# An antibody Fv against the strand and helix surface of YbeY

The surface that this antibody covers on endoribonuclease YbeY is built from strands, neighboring helices and connecting loops. It presents hydrophobic side chains alongside acidic residues and histidines.

Target sequence: MTIEITNKSGELVPTESVRTLLQNSLTELKLNPECEVNLVFVDIDEMTELHIKWMDEGGPTDVLSFPMDTPADESEAVTLGDIVISPVVAAQQAATAGHSTDHEIFILAAHGLLHILGYDHANASDEKVMFAMQEELVKKYEATA

Starting Fv: VH: QVQLVQSGAEVKKPGSSVKVSCKASGGSIKYYYTSWVRQAPGQGLEWMGWIFLLTGRTNYAQKFQGRVIITADESSNTAYMELNSLKSEDTAVYYCAKAGDLEFSPYHTGTSLDFDIWGQGTMVTVSS VL: DIVLTQTPLSLPVSLGDQASISCRSSQSLLDRYGNNLLHWYLQKPGQSPKLLIYKASNRYSGVPDRFSGSGSGTDFTLKISRVEAEDLGVYFCSQDLSGLIITFGAGTKLELK

Modelled complex:
């Protein structure tokens, strides 16, 4: 199992909790536990630079995903891709949503993983499916934490 | 617009190493994939590897695994390719190239390595 | 490894001809998002390659509309409706589907009869 997490944000982040969430999520999604995922926490300036072209009304600015490979079946171990999160943006969203920053970070990590796997939210139906899946992943993790 | 300028031509002996630089201007190399591709005289294009500095990830063609090291330096905005244990068949023009800028939208549609900007090439000649 | 087979390897033409170049992949290049990860480049003599078409059918900025790409899955075609002198050179297809590992076709040389 290879979940690599790098913190370049300068913020305190729940690195081990996120690693466990992602490991559990691979199992819940019926993926080989040897699949690789990289997650990088970045500062707000770096995340803003990444989103210079975005309008205020659109798009995820809190998490980015960079897909690499998709396994052919449950037995294949591949590098799934990379996830990038801003803990500062997560804290802002957590305050608005009325939950802890750590909980928001768990949501964003699950969201990034599902996006790597090809789930999207381009329409309301797909959005409901994807968000239900990410809620379930986070819920199961937090029930065992 | 991003521009890529490579270091000058090199003549090397078998068994030695070469390190080619690729300096970017007009955009930060941290935010796109930088790839190295070589072309032996009269031959086609052969991908060697890439680096994505934002996440720290590198990837190498199996043929070059263990002989190639791709790095980048954010402060100088420069990528490097080092090829070790040189052989005469490593005589080629070495190019750096970038994949297009990432498009950020609510409907991010995956990663694509279509190389839109290429360096001018660096001739490396390996001869005894 | 995904193998790209280009045909023909040499394509002699007269200026003004229509030209058609094929790239066939050993496996489907359709990713999980519905994109065909197949790209076309032109390399003129003594120059670096230049991107023409990305994701099978999208013309890169500044590429004339006489260039068009088509195909899906395993079979792809680059067409030039009216060959001009500046179009002469070697055309390469590339793919980056599996694990973002890039392979190139062997090239098709477009040259005057």
């Amino acid at each position: 199992m290879t979940i690599e997490i790098t913190n370049k944000s300068g913020e305190l982040v729940p690195t081990e909790s996120v690693r466990t969430l992602l490991q559990n999520s691979l199992t819940e999604l019926k993926l080989n536990p040897e699949c690789e995922v990289n997650l990088v926490f970045v500062d707000i300036d770096e995340m803003t630079e990444l989103h210079i072209k975005w309008m205020d009304e659109g798009g995820p600015t809190d998490v980015l995903s960079f897909p690499m490979d998709t396994p052919a079946d449950e037995s294949e171990a591949v590098t799934l891709g990379d996830i990038v999160i801003s803990p500062v943006v997560a804290a802002q969203q957590a305050a608005t949503a009325g939950h802890s920053t750590d909980h928001e970070i768990f949501i964003l990590a699950a969201h990034g993983l599902l996006h790597i796997l090809g789930y999207d939210h381009a329409n309301a139906s797909d959005e409901k499916v994807m968000f239900a899946m990410q809620e379930e992943l986070v819920k199961k993790y937090e029930a065992t934490a | 617009q991003v521009q890529l300028v490579q270091s000058g031509a090199e003549v090397k002996k078998p068994g030695s190493s070469v390190k080619v630089s690729c300096k970017a201007s007009g955009g930060s190399i941290k935010y796109y994939y930088t790839s190295w591709v070589r072309q032996a005289p009269g031959q086609g294009l052969e991908w060697m590897g890439w680096i994505f500095l934002l996440t720290g990830r590198t990837n190498y063609a199996q043929k070059f695994q263990g002989r190639v090291i791709i790095t980048a330096d954010e402060s100088s905005n420069t990528a490097y390719m080092e090829l070790n244990s040189l052989k005469s068949e490593d005589t080629a023009v070495y190019y750096c190239a970038k994949a297009g800028d990432l498009e950020f939208s609510p409907y991010h549609t995956g990663t694509s390595l279509d190389f839109d900007i290429w360096g001018q090439g660096t001739m490396v000649t390996v001869s005894s | 490894d995904i193998v790209l087979t280009q045909t023909p390897l040499s394509l002699p033409v007269s200026l003004g001809d229509q030209a058609s170049i094929s790239c066939r992949s050993s496996q489907s290049l359709l990713d999980r998002y519905g994109n065909n990860l197949l790209h076309w480049y032109l390399q003129k003599p003594g120059q670096s390659p230049k991107l023409l078409i990305y994701k099978a059918s999208n013309r890169y900025s500044g590429v004339p509309d006489r260039f068009s790409g088509s195909g899906s899955g395993t079979d792809f075609t680059l067409k030039i409706s009216r060959v001009e002198a500046e179009d002469l050179g070697v055309y390469f297809c590339s793919q980056d589907l599996s694990g973002l590992i890039i392979t190139f076709g062997a090239g098709t040389k477009l040259e005057l009869k």

Residues are numbered sequentially along each chain, not by an antibody numbering scheme. Every structure here is predicted and every outcome is judged from the computed interface, with nothing measured in a laboratory.

At the start, heavy-chain CDR-H1 meets target Glu46, Glu49 and Leu50, CDR-H2 covers target Phe66, Met68 and Asp82, and CDR-H3 stretches from target Trp54 to His121. Light-chain CDR-L1 lies near target Pro67 and Gly118. Each variant is made from, and compared with, the working design, meaning the best so far.

## The Glu49 helix and the Phe66 strand

Heavy-chain Y31F, L53I and G110A together leave the ranking about the same. In CDR-H1, Phe31 loses the tyrosine's hydrogen bond to target Glu49, but still rests against Glu49 and Leu50 and reaches Trp54. Positions 53 and 110 give up only glancing contacts, and light-chain Tyr33 loses its hold on the target. Gains and losses may cancel, and the starting Fv remains the working design.

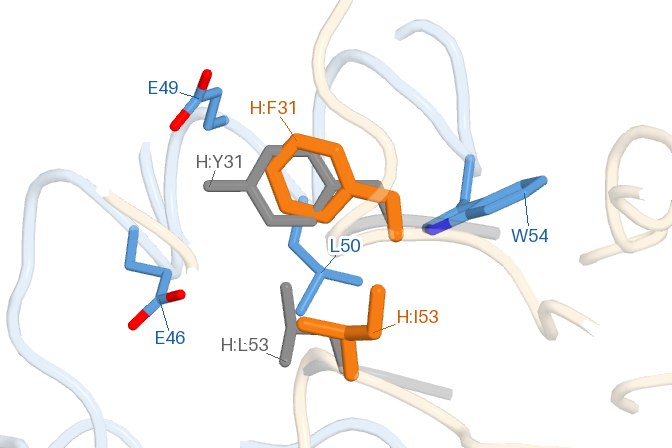
Heavy-chain Y31F and L53I near target Glu46, Glu49, Leu50 and Trp54, with old side chains in gray, new ones in orange and target residues in blue. The close-ups each come from a single predicted structure, whose polar contacts are dashed; the text goes by what most predictions agree on, which may be fewer bonds.

A variant with heavy-chain F52W and S105I and light-chain G99Y ranks far worse. Heavy-chain Phe52 originally lies against target Phe66, while heavy-chain Ser105 and light-chain Gly99 only graze the surface. All the replacements add bulk, so crowding is plausible, but the predicted complex is too uncertain to show a cause.

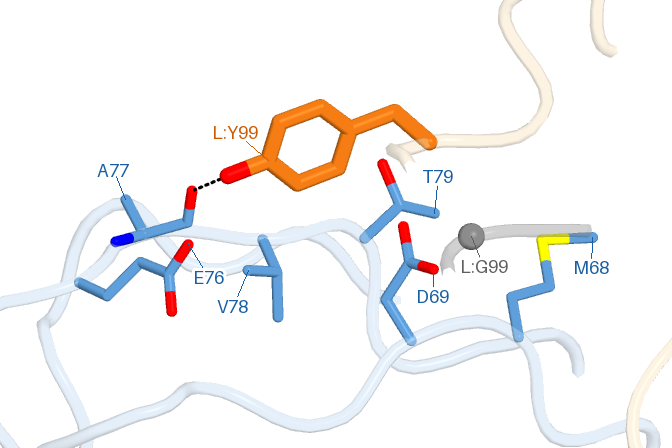
Light-chain G99Y beside target Met68, Asp69 and the stretch from Glu76 to Thr79.

With heavy-chain L53F, R57Y and S105T, the Fv ranks far lower. In the working design, CDR-H2 Arg57 leans on target Met68 and forms a salt bridge with Asp82, whereas the other mutated positions make little contact. Neutral tyrosine cannot supply that charge pairing, a possible explanation, although the variant has no reliable placement on the target.

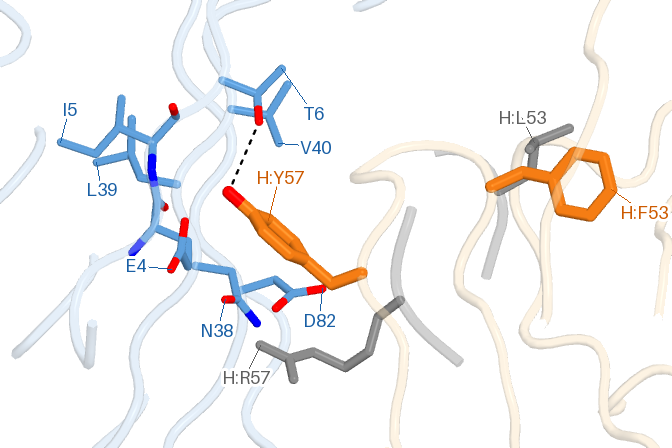
Heavy-chain R57Y and L53F with target Thr6, Asn38, Val40 and Asp82.

## Around Leu50 and Asp82

The combination of heavy-chain Y31I, F104Q and Y107R ranks about level with the working design. Ile31 keeps only the contact with target Leu50. In CDR-H3, Gln104 gives up the phenylalanine's packing against target Leu50, His51, Trp54 and Leu64, while Arg107 adds hydrogen bonds to target His121, which the tyrosine simply lay against. These polar contacts may offset the lost packing. The mutations are not kept.

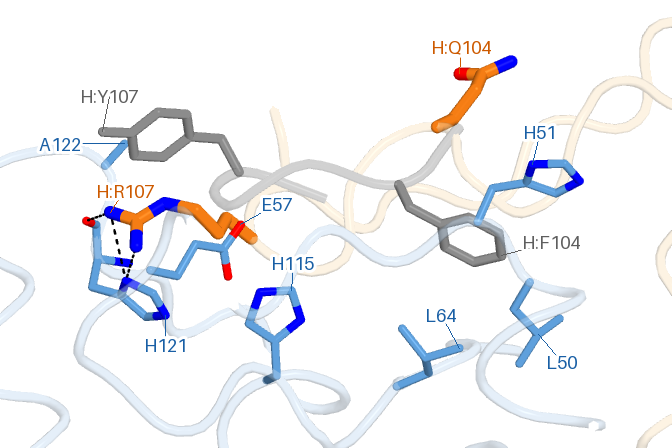
Heavy-chain Y107R and F104Q with target Leu50, His51, Leu64 and His121.

Heavy-chain Y31H, L54Y and S105F produce a variant that ranks much worse. The original Leu54, in CDR-H2, sits on target Leu50 and Phe66, a nonpolar setting that may suit a hydroxyl poorly. No dependable structure emerges to test that idea or to separate the mutations.

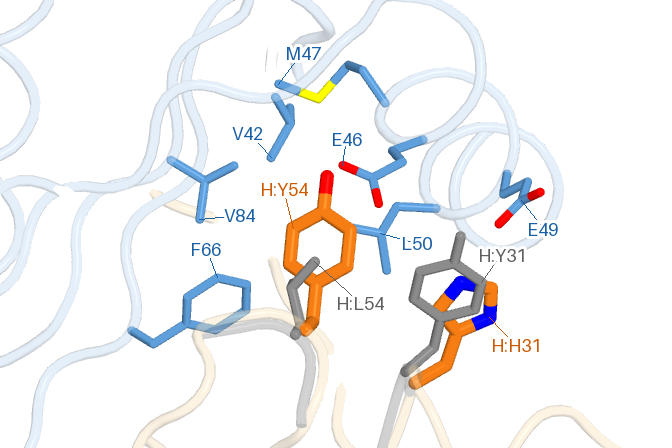
Heavy-chain L54Y and Y31H among target Val42, Glu46, Glu49, Leu50, Phe66 and Val84.

When heavy-chain L53F and R57G accompany light-chain S98K, the design ranks far lower. Glycine removes the side chain that pairs with target Asp82, and Lys98 replaces a serine that skims target Asp69. The new contacts cannot be assigned with confidence. Both variants lacking heavy-chain Arg57 also carry L53F, so either change could be responsible.

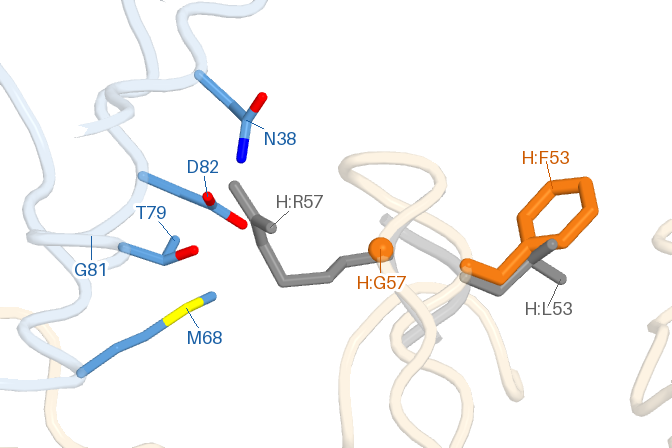
Heavy-chain R57G and L53F with target Asn38, Met68, Thr79, Gly81 and Asp82.

## The surface from Leu64 to Pro67

The variant carrying heavy-chain L54F and T109V and light-chain Y33F ranks better and becomes the working design. Heavy-chain Phe54 retains the leucine's contacts with target Lys8, Leu50 and Phe66 and extends to Glu46 and Val84. In CDR-H3, Thr109 has no stable contact, but Val109 settles against target Leu64 and Phe66 and makes a backbone-to-backbone hydrogen bond with Ser65. Light-chain Phe33 holds on to target Pro67 alone. Broader hydrophobic coverage probably outweighs the hydrogen bonds lost to target His115, Asp82 and Pro67.

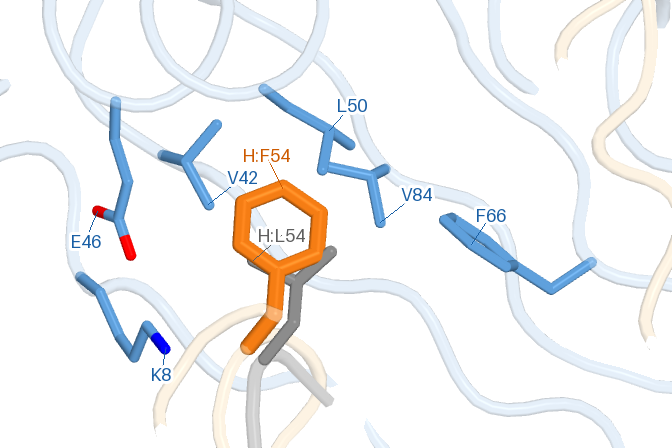
Heavy-chain L54F with target Lys8, Val42, Glu46, Leu50, Phe66 and Val84.

Adding heavy-chain P106D and T111I and light-chain S98T yields a design that ranks higher, and these mutations are carried forward. Neither Pro106 nor Thr111 has a lasting contact by this stage. Ile111 now lies against target Phe66, a natural partner for a branched hydrocarbon, while Asp106 brushes residues including target His115 and His121. Light-chain Thr98 loses the serine's hydrogen bond to target Asp69. Heavy-chain Phe54 also reaches target Val42, and heavy-chain Tyr107 reaches Pro60 and Val63, so the gain may be distributed.

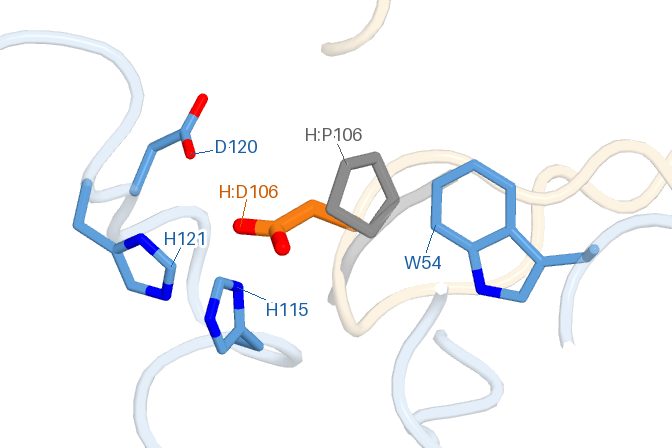
Heavy-chain P106D near target Trp54, His115, Asp120 and His121.

## The Leu50 helix and the histidine cluster

Heavy-chain Y31K, N59L and F104S make the design rank worse. Lys31 scarcely reaches target Glu49, losing the tyrosine's hydrogen bond and its packing along the helix. Ser104 abandons the patch around target Leu50 and Trp54, position 59 stays marginal to target Met68, and the Fv shifts. Lost aromatic packing is a likely contributor, but replacing the same rings was tolerated earlier, so the cost seems to depend on the substitutes and their context.

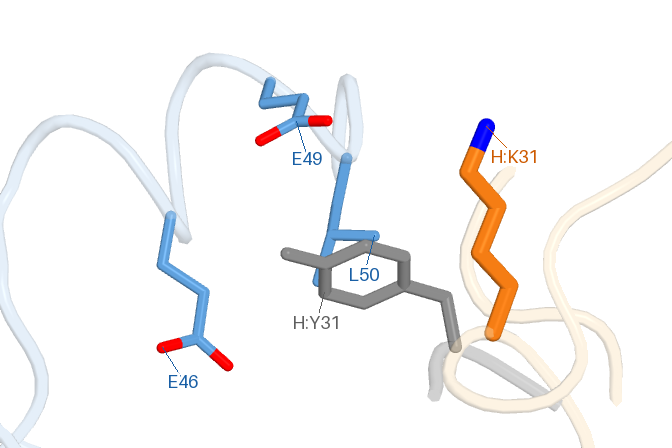
Heavy-chain Y31K beside target Glu46, Glu49 and Leu50.

With heavy-chain Y107D, H108V and F115L, the variant ranks higher and takes over as the working design. Tyr107 spreads across target Pro60, Val63, His111, His115 and His121. The smaller Asp107 keeps the Val63 contact and a backbone pairing with target Ser65, and hydrogen-bonds to His111 and His115. A carboxylate is a good acceptor for histidine, which may explain part of the gain. Val108 retains target Pro67 and adds packing against His115, while heavy-chain position 115 has no stable contact before or after.

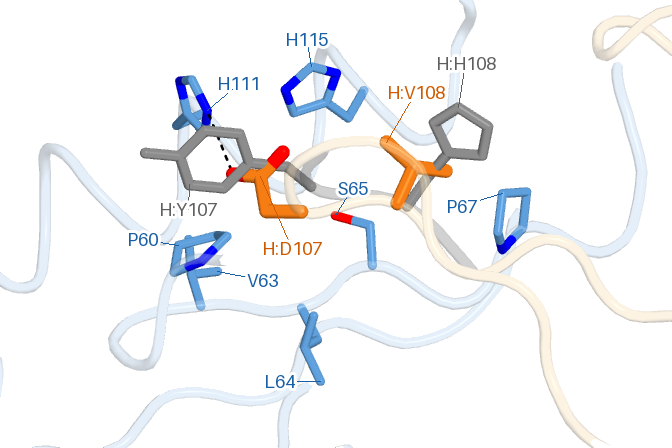
Heavy-chain Y107D and H108V with target Val63, Ser65, Pro67, His111 and His115.

## Where CDR-H2 and CDR-H3 meet the target

A variant bearing heavy-chain F52N, F54Y and T55L ranks far worse. Asn52 loses the phenylalanine's contact with target Phe66. Tyr54 gains a hydrogen bond to target Glu46 but also leaves Phe66, while Leu55 touches the same residues as the threonine. Uncovering Phe66 is the likeliest cause, and the new hydrogen bond does not rescue the variant.

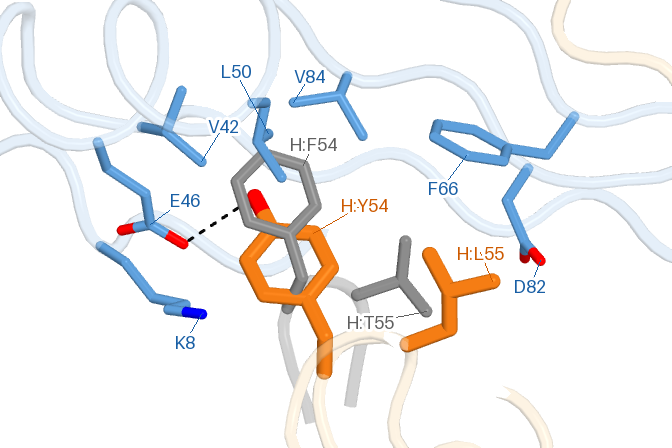
Heavy-chain F54Y and T55L with target Val42, Glu46, Leu50, Phe66, Asp82 and Val84.

The ranking is essentially unchanged in the next comparison, so to speak of its edits first is fair:

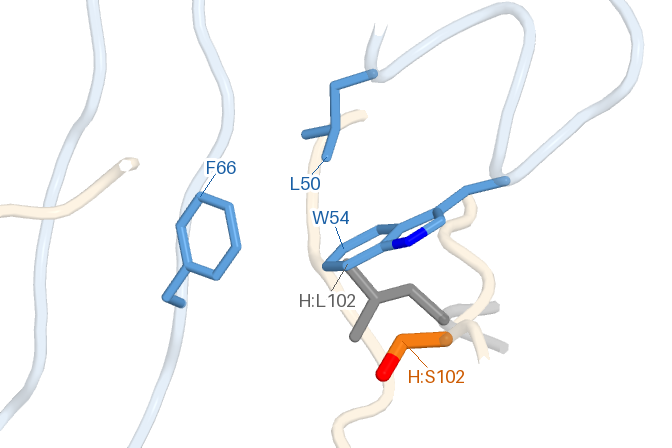
Heavy-chain L102S near target Leu50, Trp54 and Phe66.

On receiving heavy-chain F52L, D106Y and I111R, the Fv ranks lower. Leu52 still meets target Phe66. Asp106 by now hydrogen-bonds to target His121, and tyrosine exchanges this for packing against Ala122. Arg111 stays on target Pro67 but leaves Phe66 for Met68, bonding to its backbone. The new contacts appear to be poor substitutes for the histidine pairing and hydrophobic cover.

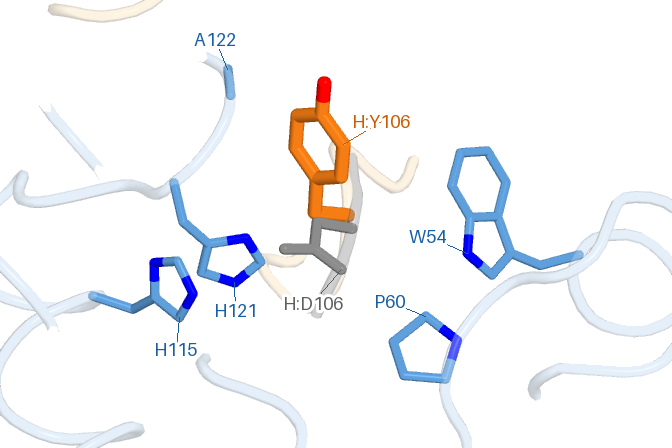
Heavy-chain D106Y with target Trp54, Pro60, His115, His121 and Ala122.

Heavy-chain F54L, V108H and V109T restore starting residues, and the result ranks worse. Leu54 no longer reaches target Val42 or Val84, His108 loses target Pro67 and His115, and Thr109 gives up target Phe66 and the backbone bond to Ser65. Heavy-chain Asp107, though unchanged, loses target Val63, Ser65 and His111, suggesting that the valines help seat the loop.

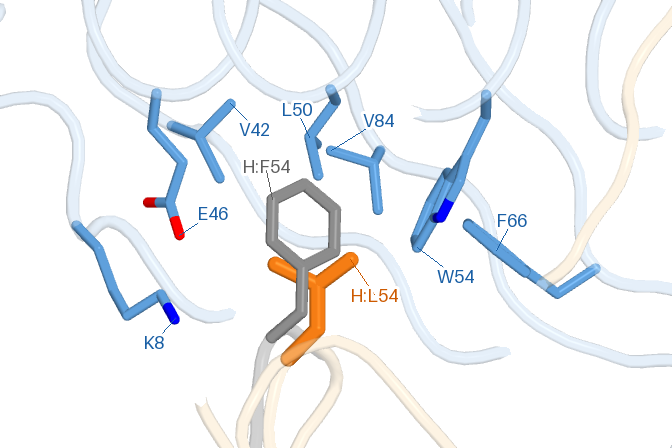
Heavy-chain F54L with target Lys8, Val42, Leu50, Trp54, Phe66 and Val84.

## The interface as a whole

The best design carries heavy-chain L54F, P106D, Y107D, H108V, T109V, T111I and F115L with light-chain Y33F and S98T. It ranks far better than the starting Fv, and its interface is confidently predicted.

Final Fv: VH: QVQLVQSGAEVKKPGSSVKVSCKASGGSIKYYYTSWVRQAPGQGLEWMGWIFLFTGRTNYAQKFQGRVIITADESSNTAYMELNSLKSEDTAVYYCAKAGDLEFSDDVVGISLDLDIWGQGTMVTVSS VL: DIVLTQTPLSLPVSLGDQASISCRSSQSLLDRFGNNLLHWYLQKPGQSPKLLIYKASNRYSGVPDRFSGSGSGTDFTLKISRVEAEDLGVYFCSQDLTGLIITFGAGTKLELK

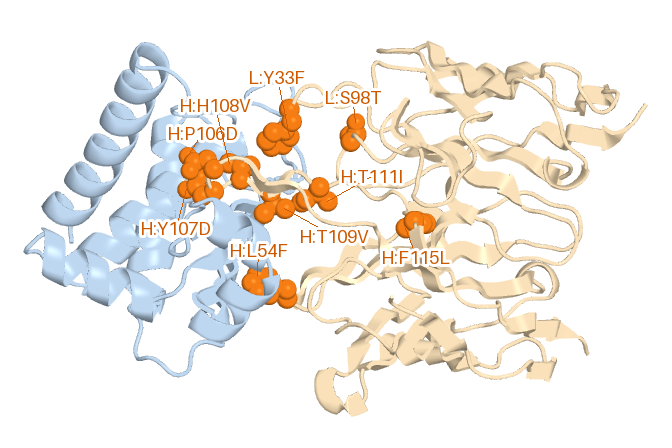
The final complex, with the target in pale blue, the Fv in pale orange and side chains that differ from the start as orange spheres.

Because mutations always arrive in groups, preferences at single positions are inferences. The predictions favor hydrophobic cover over target Phe66 and its neighbors, supplied by heavy-chain Phe52 and Phe54 and the branched side chains of Val108, Val109 and Ile111. They also favor CDR-H3 backbone pairing with target Ser65, and short acidic side chains at heavy-chain 106 and 107 facing target His111, His115 and His121. Around this core, heavy-chain Arg57 and Lys30 pair with target Asp82 and Glu46, and heavy-chain Tyr31 and Phe104 cover target Leu50, although these rings are sometimes replaceable.

The predictions disfavor combinations that replace heavy-chain Phe52, put tyrosine at 54, enlarge Ser105, or remove Arg57 while adding Phe53. Above all, they argue against giving up packing on target Phe66 in exchange for a hydrogen bond nearby.